# Minibinder design against UPF0311 protein AWL63_04665

The target is the bacterial UPF0311 protein AWL63_04665.

Target sequence: MTDSSVPTLDFVFSIRVAVSAPVETGLVDGHRRRCIPITGGSVDGPRLHGVVMPLGADWQTIDSDGVTELDARYAIMAHDGTIIEVRNRGVRVAAPEVSDRLARGEPVDPALYYFRTAPRFTVAAGPHDWLRRTLFVGAGLRRPDHVLISIYAVG

Starting binder: MKEKLDELIEALENRDFDRVKELYPELLEMQKARGLGVAFKSAYDLLMKTKNPKVFIKMSEIYKAQ

Here is the predicted structure of the unmutated complex.
Amino acid sequence: MTDSSVPTLDFVFSIRVAVSAPVETGLVDGHRRRCIPITGGSVDGPRLHGVVMPLGADWQTIDSDGVTELDARYAIMAHDGTIIEVRNRGVRVAAPEVSDRLARGEPVDPALYYFRTAPRFTVAAGPHDWLRRTLFVGAGLRRPDHVLISIYAVG
Amino acid sequence: MKEKLDELIEALENRDFDRVKELYPELLEMQKARGLGVAFKSAYDLLMKTKNPKVFIKMSEIYKAQ
């Protein structure tokens, strides 16, 4: 019997988000801002299969103290052709020197950073409507040409 | 390009996967030149995994309009 006061996490699918080179947009109030274009990718898991559409971007704020705020907005197409909008906000936290390495696209051991998100999904009524009725947590792994986000439903 | 994408869409609608595999390498190179190679490959991989052509048809129509 699960303790109802403690939420659970159930893996539902992964999103492999392919990206291209960041575009630096400048310093805003001392915070480095950049945009990372999304070029495609795949969605795989027990609850959803599909592709990442080649539109959208991750808008990032990189702070000197090692905190990177992530704000990705894009779309996936489920295997039945349904388009699902994704808004995925989160944080990536590491020591400042490690954060600099991540920002430069250098390989970094995942044990050296914290990468968590709270994705939200917008989709029409139909077989994917459960995405609108559930909260989710994402666990991210940054690789040179893509980000792998493992999505967990909060029970 | 449009003619090749039309051939691909027709093959997908007919579930002629041998023809899709035949067309794919040249079309992939064409889409790479437009910066769409990753997305095109993703749609192909999903087709090979699921045997459901719906996503690849829909994505191919989007590429044709560009």

All structures and binding effects described here were predicted by computation, and none was measured.

## The binder's helices at target M77 and P54

The first mutant was V55→A in binder helix 4, where the valine lay against target V51, M77 and H79. Predicted binding strength was higher than for the starting design. Alanine kept only M77 and H79, but binder L46 gained target H49, and binder N52 formed a hydrogen bond to H79. The smaller side chain may have let its neighbors settle closer. The mutation was carried forward.

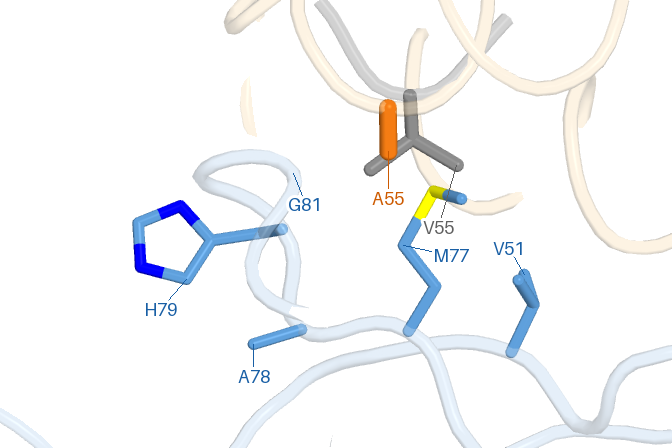
V55→A beside target V51, M77 and H79, with the old side chain gray, the new one orange and target residues blue. In every panel, a dashed line is a polar contact in that particular model; the description keeps to bonds found in a majority of the models.

R34→K changed a helix 2 residue that had no persistent contact with the target. The complex was predicted to be about as stable as the best design so far. Lysine kept the positive charge and also stayed clear of the target. It was not adopted.

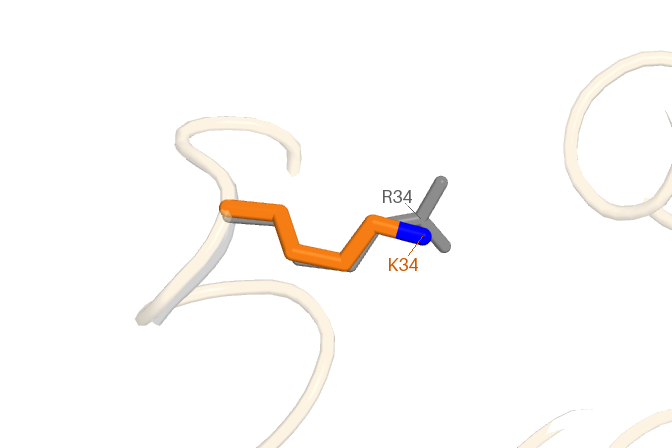
R34→K, with no target residue near enough to draw.

A39→E replaced a helix 3 alanine that rested on target P54. Predicted binding deteriorated sharply, and the binder could not be placed reliably on the target. A long, charged side chain probably had neither room nor a polar partner against the proline ring.

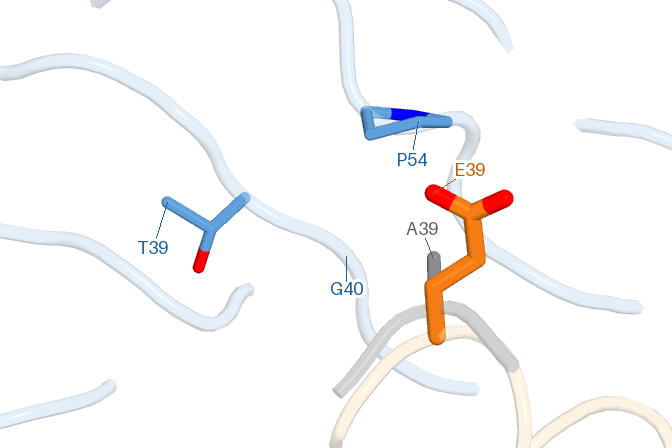
A39→E near target T39, G40 and P54.

K58→S shortened a helix 4 lysine that lay along target M77, G81 and I83 and hydrogen-bonded to the G81 backbone. The modelled interface was less stable. Serine retained only M77, which suggested that lysine's length served both to cover nonpolar surface and to reach the backbone.

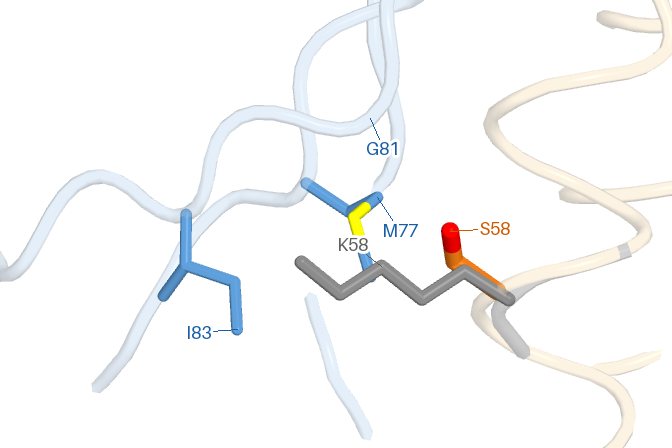
K58→S beside target M77, G81 and I83.

## The target surface from H49 to P54

L46→F enlarged the helix 3 leucine nestled among target H49, G50, V51 and H79. The interface was predicted to become much weaker, and no dependable binding arrangement emerged. A rigid aromatic ring was probably too bulky for a site that leucine already fitted closely.

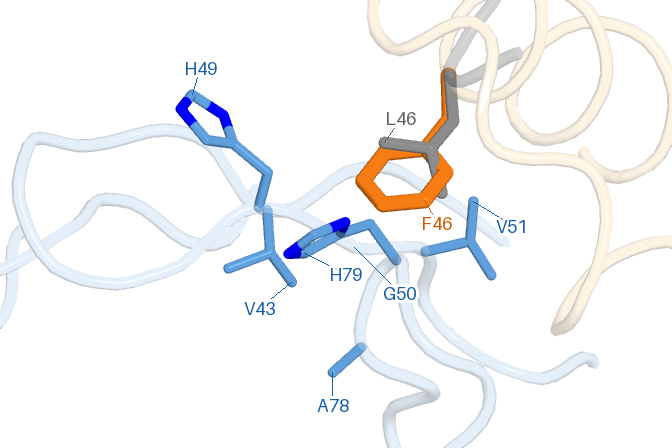
L46→F, overlaid on the earlier design's pose, near target H49, G50, V51 and H79.

The next mutant combined A39→G, at the contact with target P54, and N52→D, in the binder loop that hydrogen-bonded to target H79. The predicted effect on target engagement was a reduction. D52 kept the hydrogen bond, but G39 lost P54 and only grazed target G40 and G41. Binder S42 lost its packing on G41, while M59 gained target V51. The missing methyl group, glycine's tendency to loosen helices or the added charge could each have contributed.

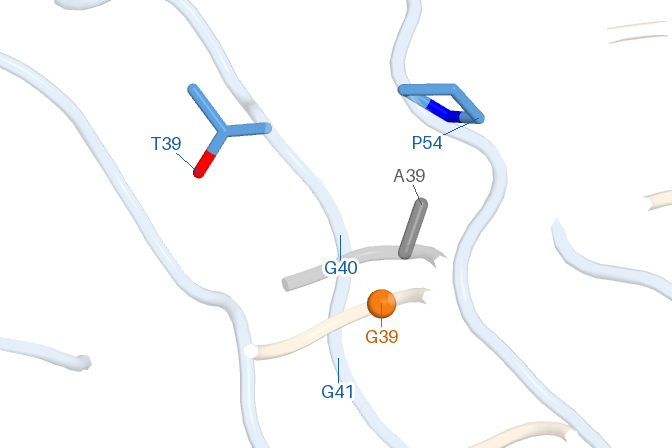
A39→G near target T39, G40, G41 and P54.

M59→K altered the helix 4 methionine that met target M53 and M77. Computed binding strength was far lower than for the best design so far, with no reliable placement of the binder. Although similar in length, lysine would have brought a charge between two nonpolar side chains, a likely cause of the loss.

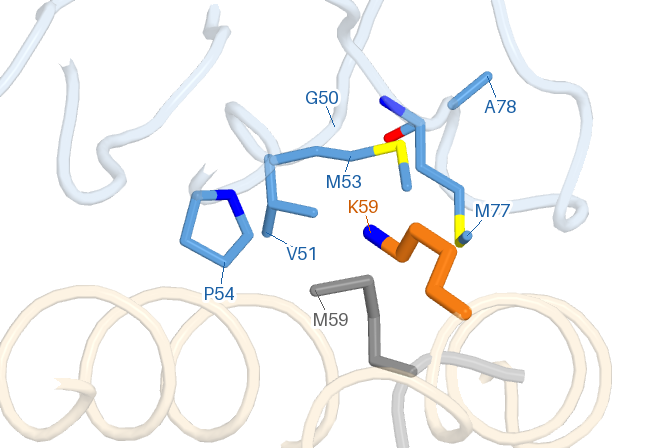
M59→K, overlaid on the earlier design's pose, near target V51, M53, P54 and M77.

L46→Y and K58→L together changed the leucine on target H49, G50, V51 and H79 and the lysine on M77, G81 and I83. The complex was predicted to be much less stable, and its arrangement was uncertain. Tyrosine may have crowded the site as phenylalanine seemed to, and leucine's side chain could not hydrogen-bond to G81. Their shares of the loss could not be separated.

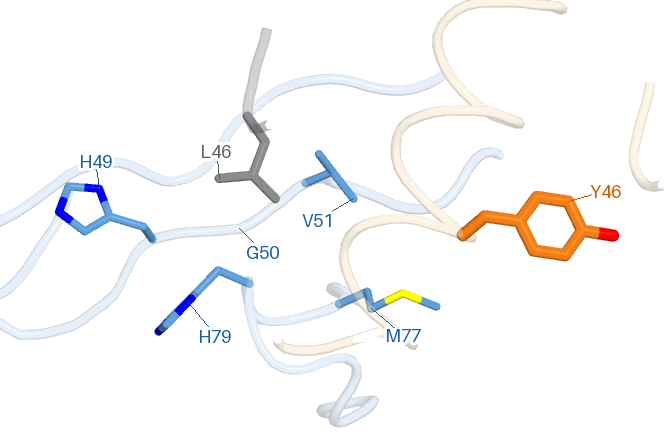
L46→Y, overlaid on the earlier design's pose, near target H49, G50, V51 and H79.

L36→M exchanged a helix 3 leucine that leaned on target P54. Predicted binding deteriorated. Methionine still touched P54, so the contacts did not explain the drop, though its more flexible chain may have been costlier to hold in place.

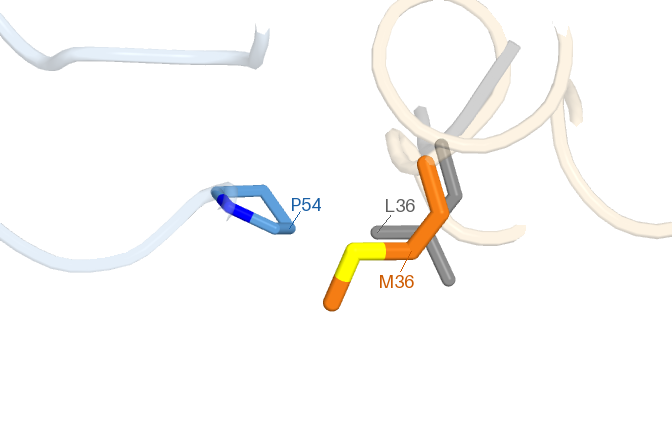
L36→M beside target P54.

L46→T put a smaller, polar residue in place of the leucine covering target H49, G50, V51 and H79. The modelled interface was far less stable. Threonine reached only V51, and binder S42 lost its own contact with that valine. Since larger residues had also fared badly, the site appeared to need a close match in size.

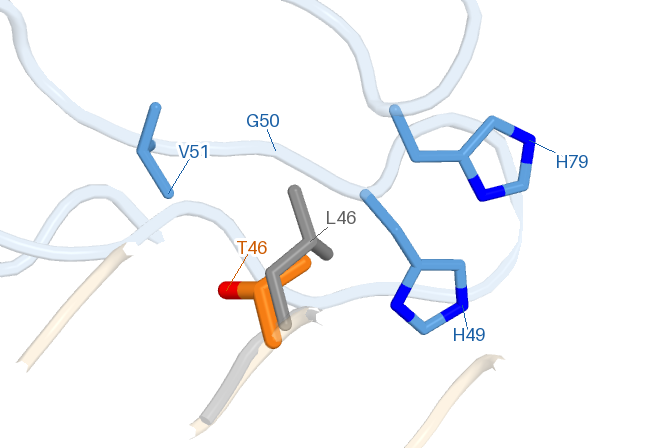
L46→T near target H49, G50, V51 and H79.

A55→W and M59→Q changed two helix 4 residues, the alanine against target M77 and H79 and the methionine against M53 and M77. The interface was predicted to become much weaker, and the binder found no convincing position. Tryptophan may have overfilled a spot where alanine had outperformed valine, while glutamine made a nonpolar contact polar. Either could have been responsible.

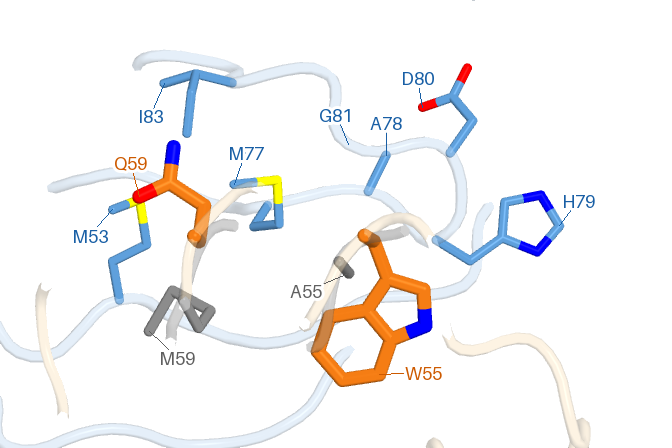
A55→W and M59→Q near target M53, M77 and H79.

L46→M offered an unbranched chain of similar size to the leucine on target H49, G50, V51 and H79. Predicted target engagement was reduced, though less than with the other replacements there. Methionine held G50, V51 and H79 but lost H49, suggesting that leucine's branched shape mattered along with its size and nonpolar character.

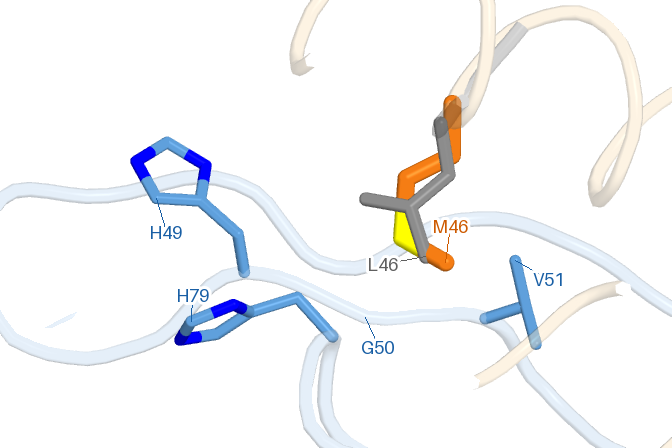
L46→M beside target H49, G50, V51 and H79.

A43→S added a hydroxyl to a helix 3 alanine that only brushed target V51. Predicted binding strength was higher than for the best design so far. Serine made the same faint contact, and binder S42 lost its packing on target G41, so the contacts gave no explanation for the gain. A43→S was carried forward with V55→A.

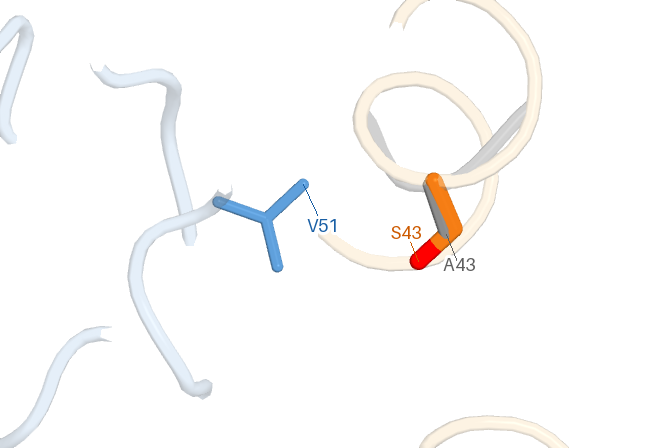
A43→S near target V51.

## The edges near target G40 and D80

V38→R and M59→L replaced the helix 3 valine on target A18 and G40 and the methionine on M53 and M77. The complex was predicted to be much less stable. Yet L59 kept both partners, and R38 lay against target A18, T39 and D145. The arginine also formed hydrogen bonds to T39 and to the backbones of V19 and D145, plus a salt bridge with D145. Exposed polar bonds may barely repay the water they displace, but the contacts did not account for the loss or show which mutation caused it.

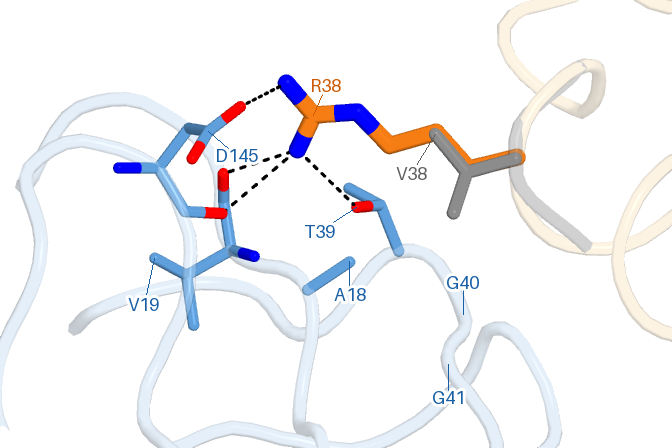
V38→R near target A18, V19, T39, G40 and D145.

N52→F and K54→E changed the loop asparagine bonded to target H79 and the helix 4 lysine resting on target D80. Predicted binding deteriorated. F52 lay against H79 and D80 without the hydrogen bond, and E54 remained beside D80. The lost bond and the pairing of two negative charges were both plausible causes.

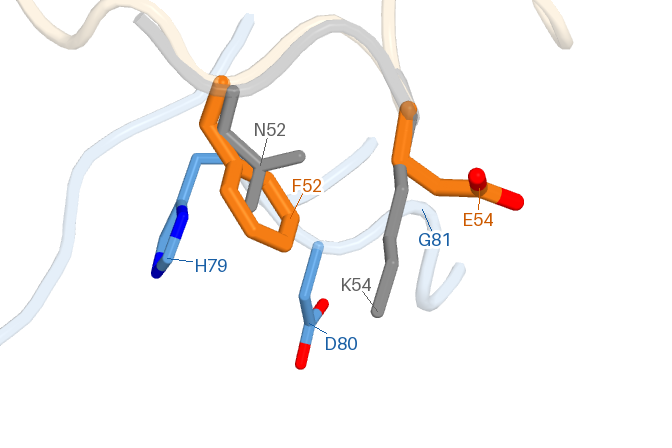
N52→F and K54→E beside target H79, D80 and G81.

A33→E placed a charge in helix 2, where alanine made no lasting contact with the target. The modelled interface was about as stable as before. Glutamate did not engage the target either, which probably explained why the charge was tolerated. It was not kept.

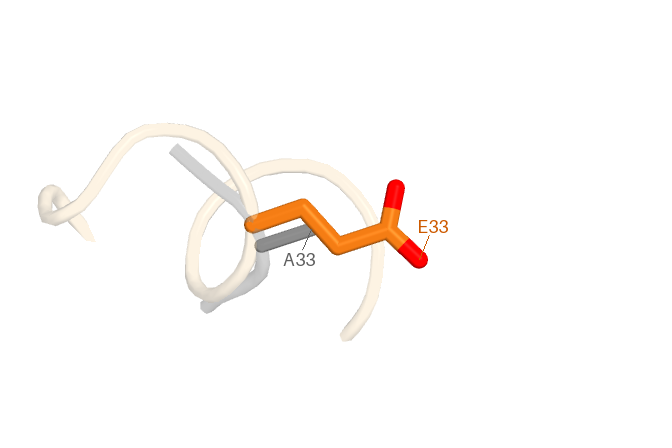
A33→E, with no target residue within drawing range.

## Helix 4 across the target's methionines

K58→S was tried again, now alongside S43, removing the lysine that spanned target M77, G81 and I83 and bonded to the G81 backbone. The interface was predicted to become weaker. Serine again touched only M77, and binder A55 lost that methionine. New contacts from binder M59 to target V51 and from binder I62 to target P54 apparently did not make up for the lysine.

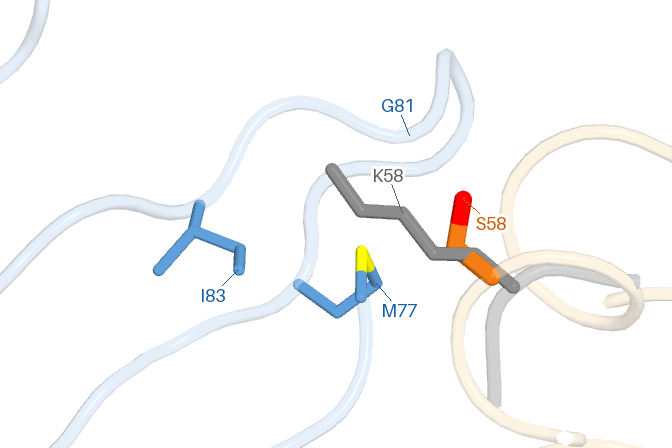
K58→S near target M77, G81 and I83.

S42→E and M59→F changed the helix 3 serine, which touched target V51 and hydrogen-bonded to the G41 backbone, and the methionine on M53 and M77. Computed target engagement fell below that of the best design so far. E42 lay against G41 but lost the bond and V51. F59 kept M77 and traded M53 for P54, which binder Y63 also reached. The lost bond or the shifted packing could have explained the decline.

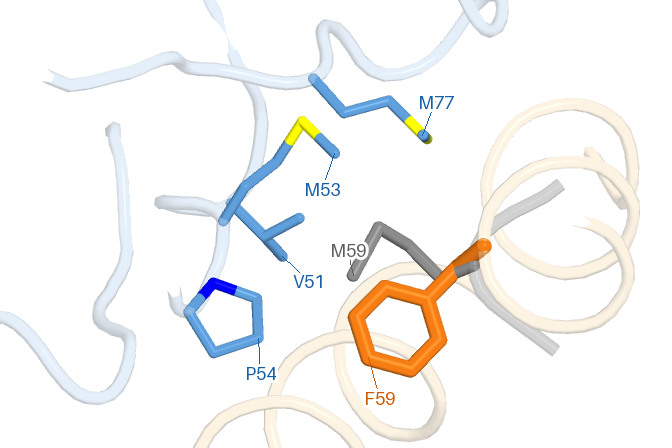
M59→F near target V51, M53, P54 and M77.

I62→F and Y63→F altered adjacent helix 4 residues. The isoleucine had only skimmed target M53 and M77, and the tyrosine had no sustained target contact. Predicted binding strength was higher than for the best design so far. F62 spread over target M53, P54 and L55, F63 lightly touched P54, and binder M59 gained target V51. Fuller coverage of this nonpolar loop was a likely reason, although neither mutation was tested alone. Both were kept.

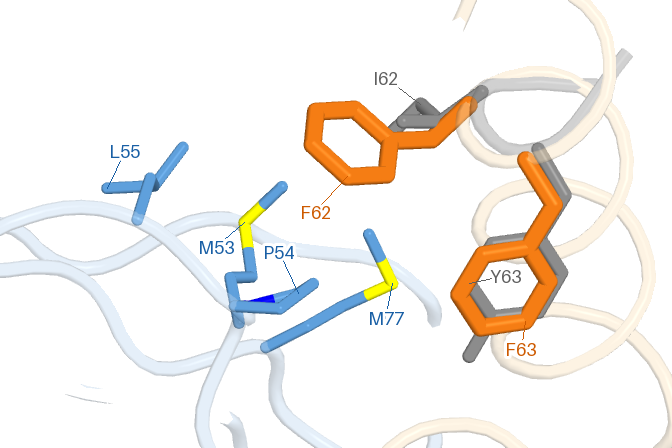
I62→F and Y63→F beside target M53, P54, L55 and M77.

## What this target wants from a binder

The best design overall carried A43→S, V55→A, I62→F and Y63→F. It was predicted to bind far better than the starting design, with a confidently modelled interface.

Final binder: MKEKLDELIEALENRDFDRVKELYPELLEMQKARGLGVAFKSSYDLLMKTKNPKAFIKMSEFFKAQ

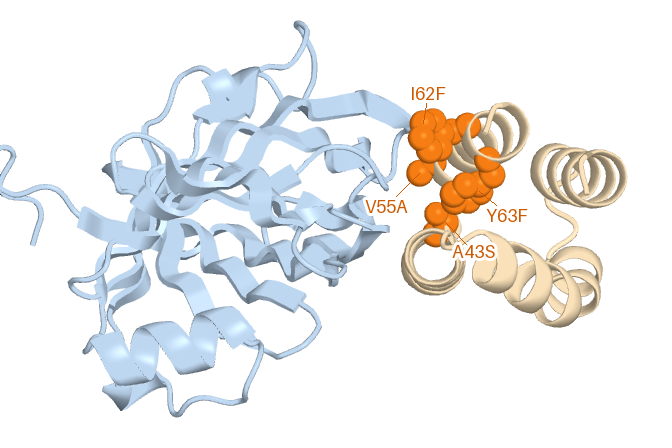
The whole final complex, with the target pale blue, the binder pale orange and side chains that differ from the start as orange spheres.

The predictions favored a closely fitted nonpolar center supplied by binder helices 3 and 4. They preferred leucine at 46 against target H49, G50, V51 and H79, and methionine at 59 against V51, M53 and M77. Alanine suited the apparently tight positions 39 and 55. Binder L36 covered target P54 and V38 met A18 and G40. Phenylalanines at 62 and 63, favored as a pair, extended coverage over the target's M53–L55 loop. Serine was preferred at 43 for no evident reason.

Around that center, the predictions favored keeping binder K58 for its reach to the target G81 backbone. The S42 hydrogen bond to target G41, the K49 salt bridge with target D44 and the K54 contact with target D80 also persisted, though none was tested in isolation. The changes to avoid were a glutamate at 39, a lysine at 59, a short residue at 58, methionine at 36 and any of the tested substitutes for L46. Added contacts alone did not ensure better predicted binding, and the helix 2 mutations at 33 and 34 made little difference.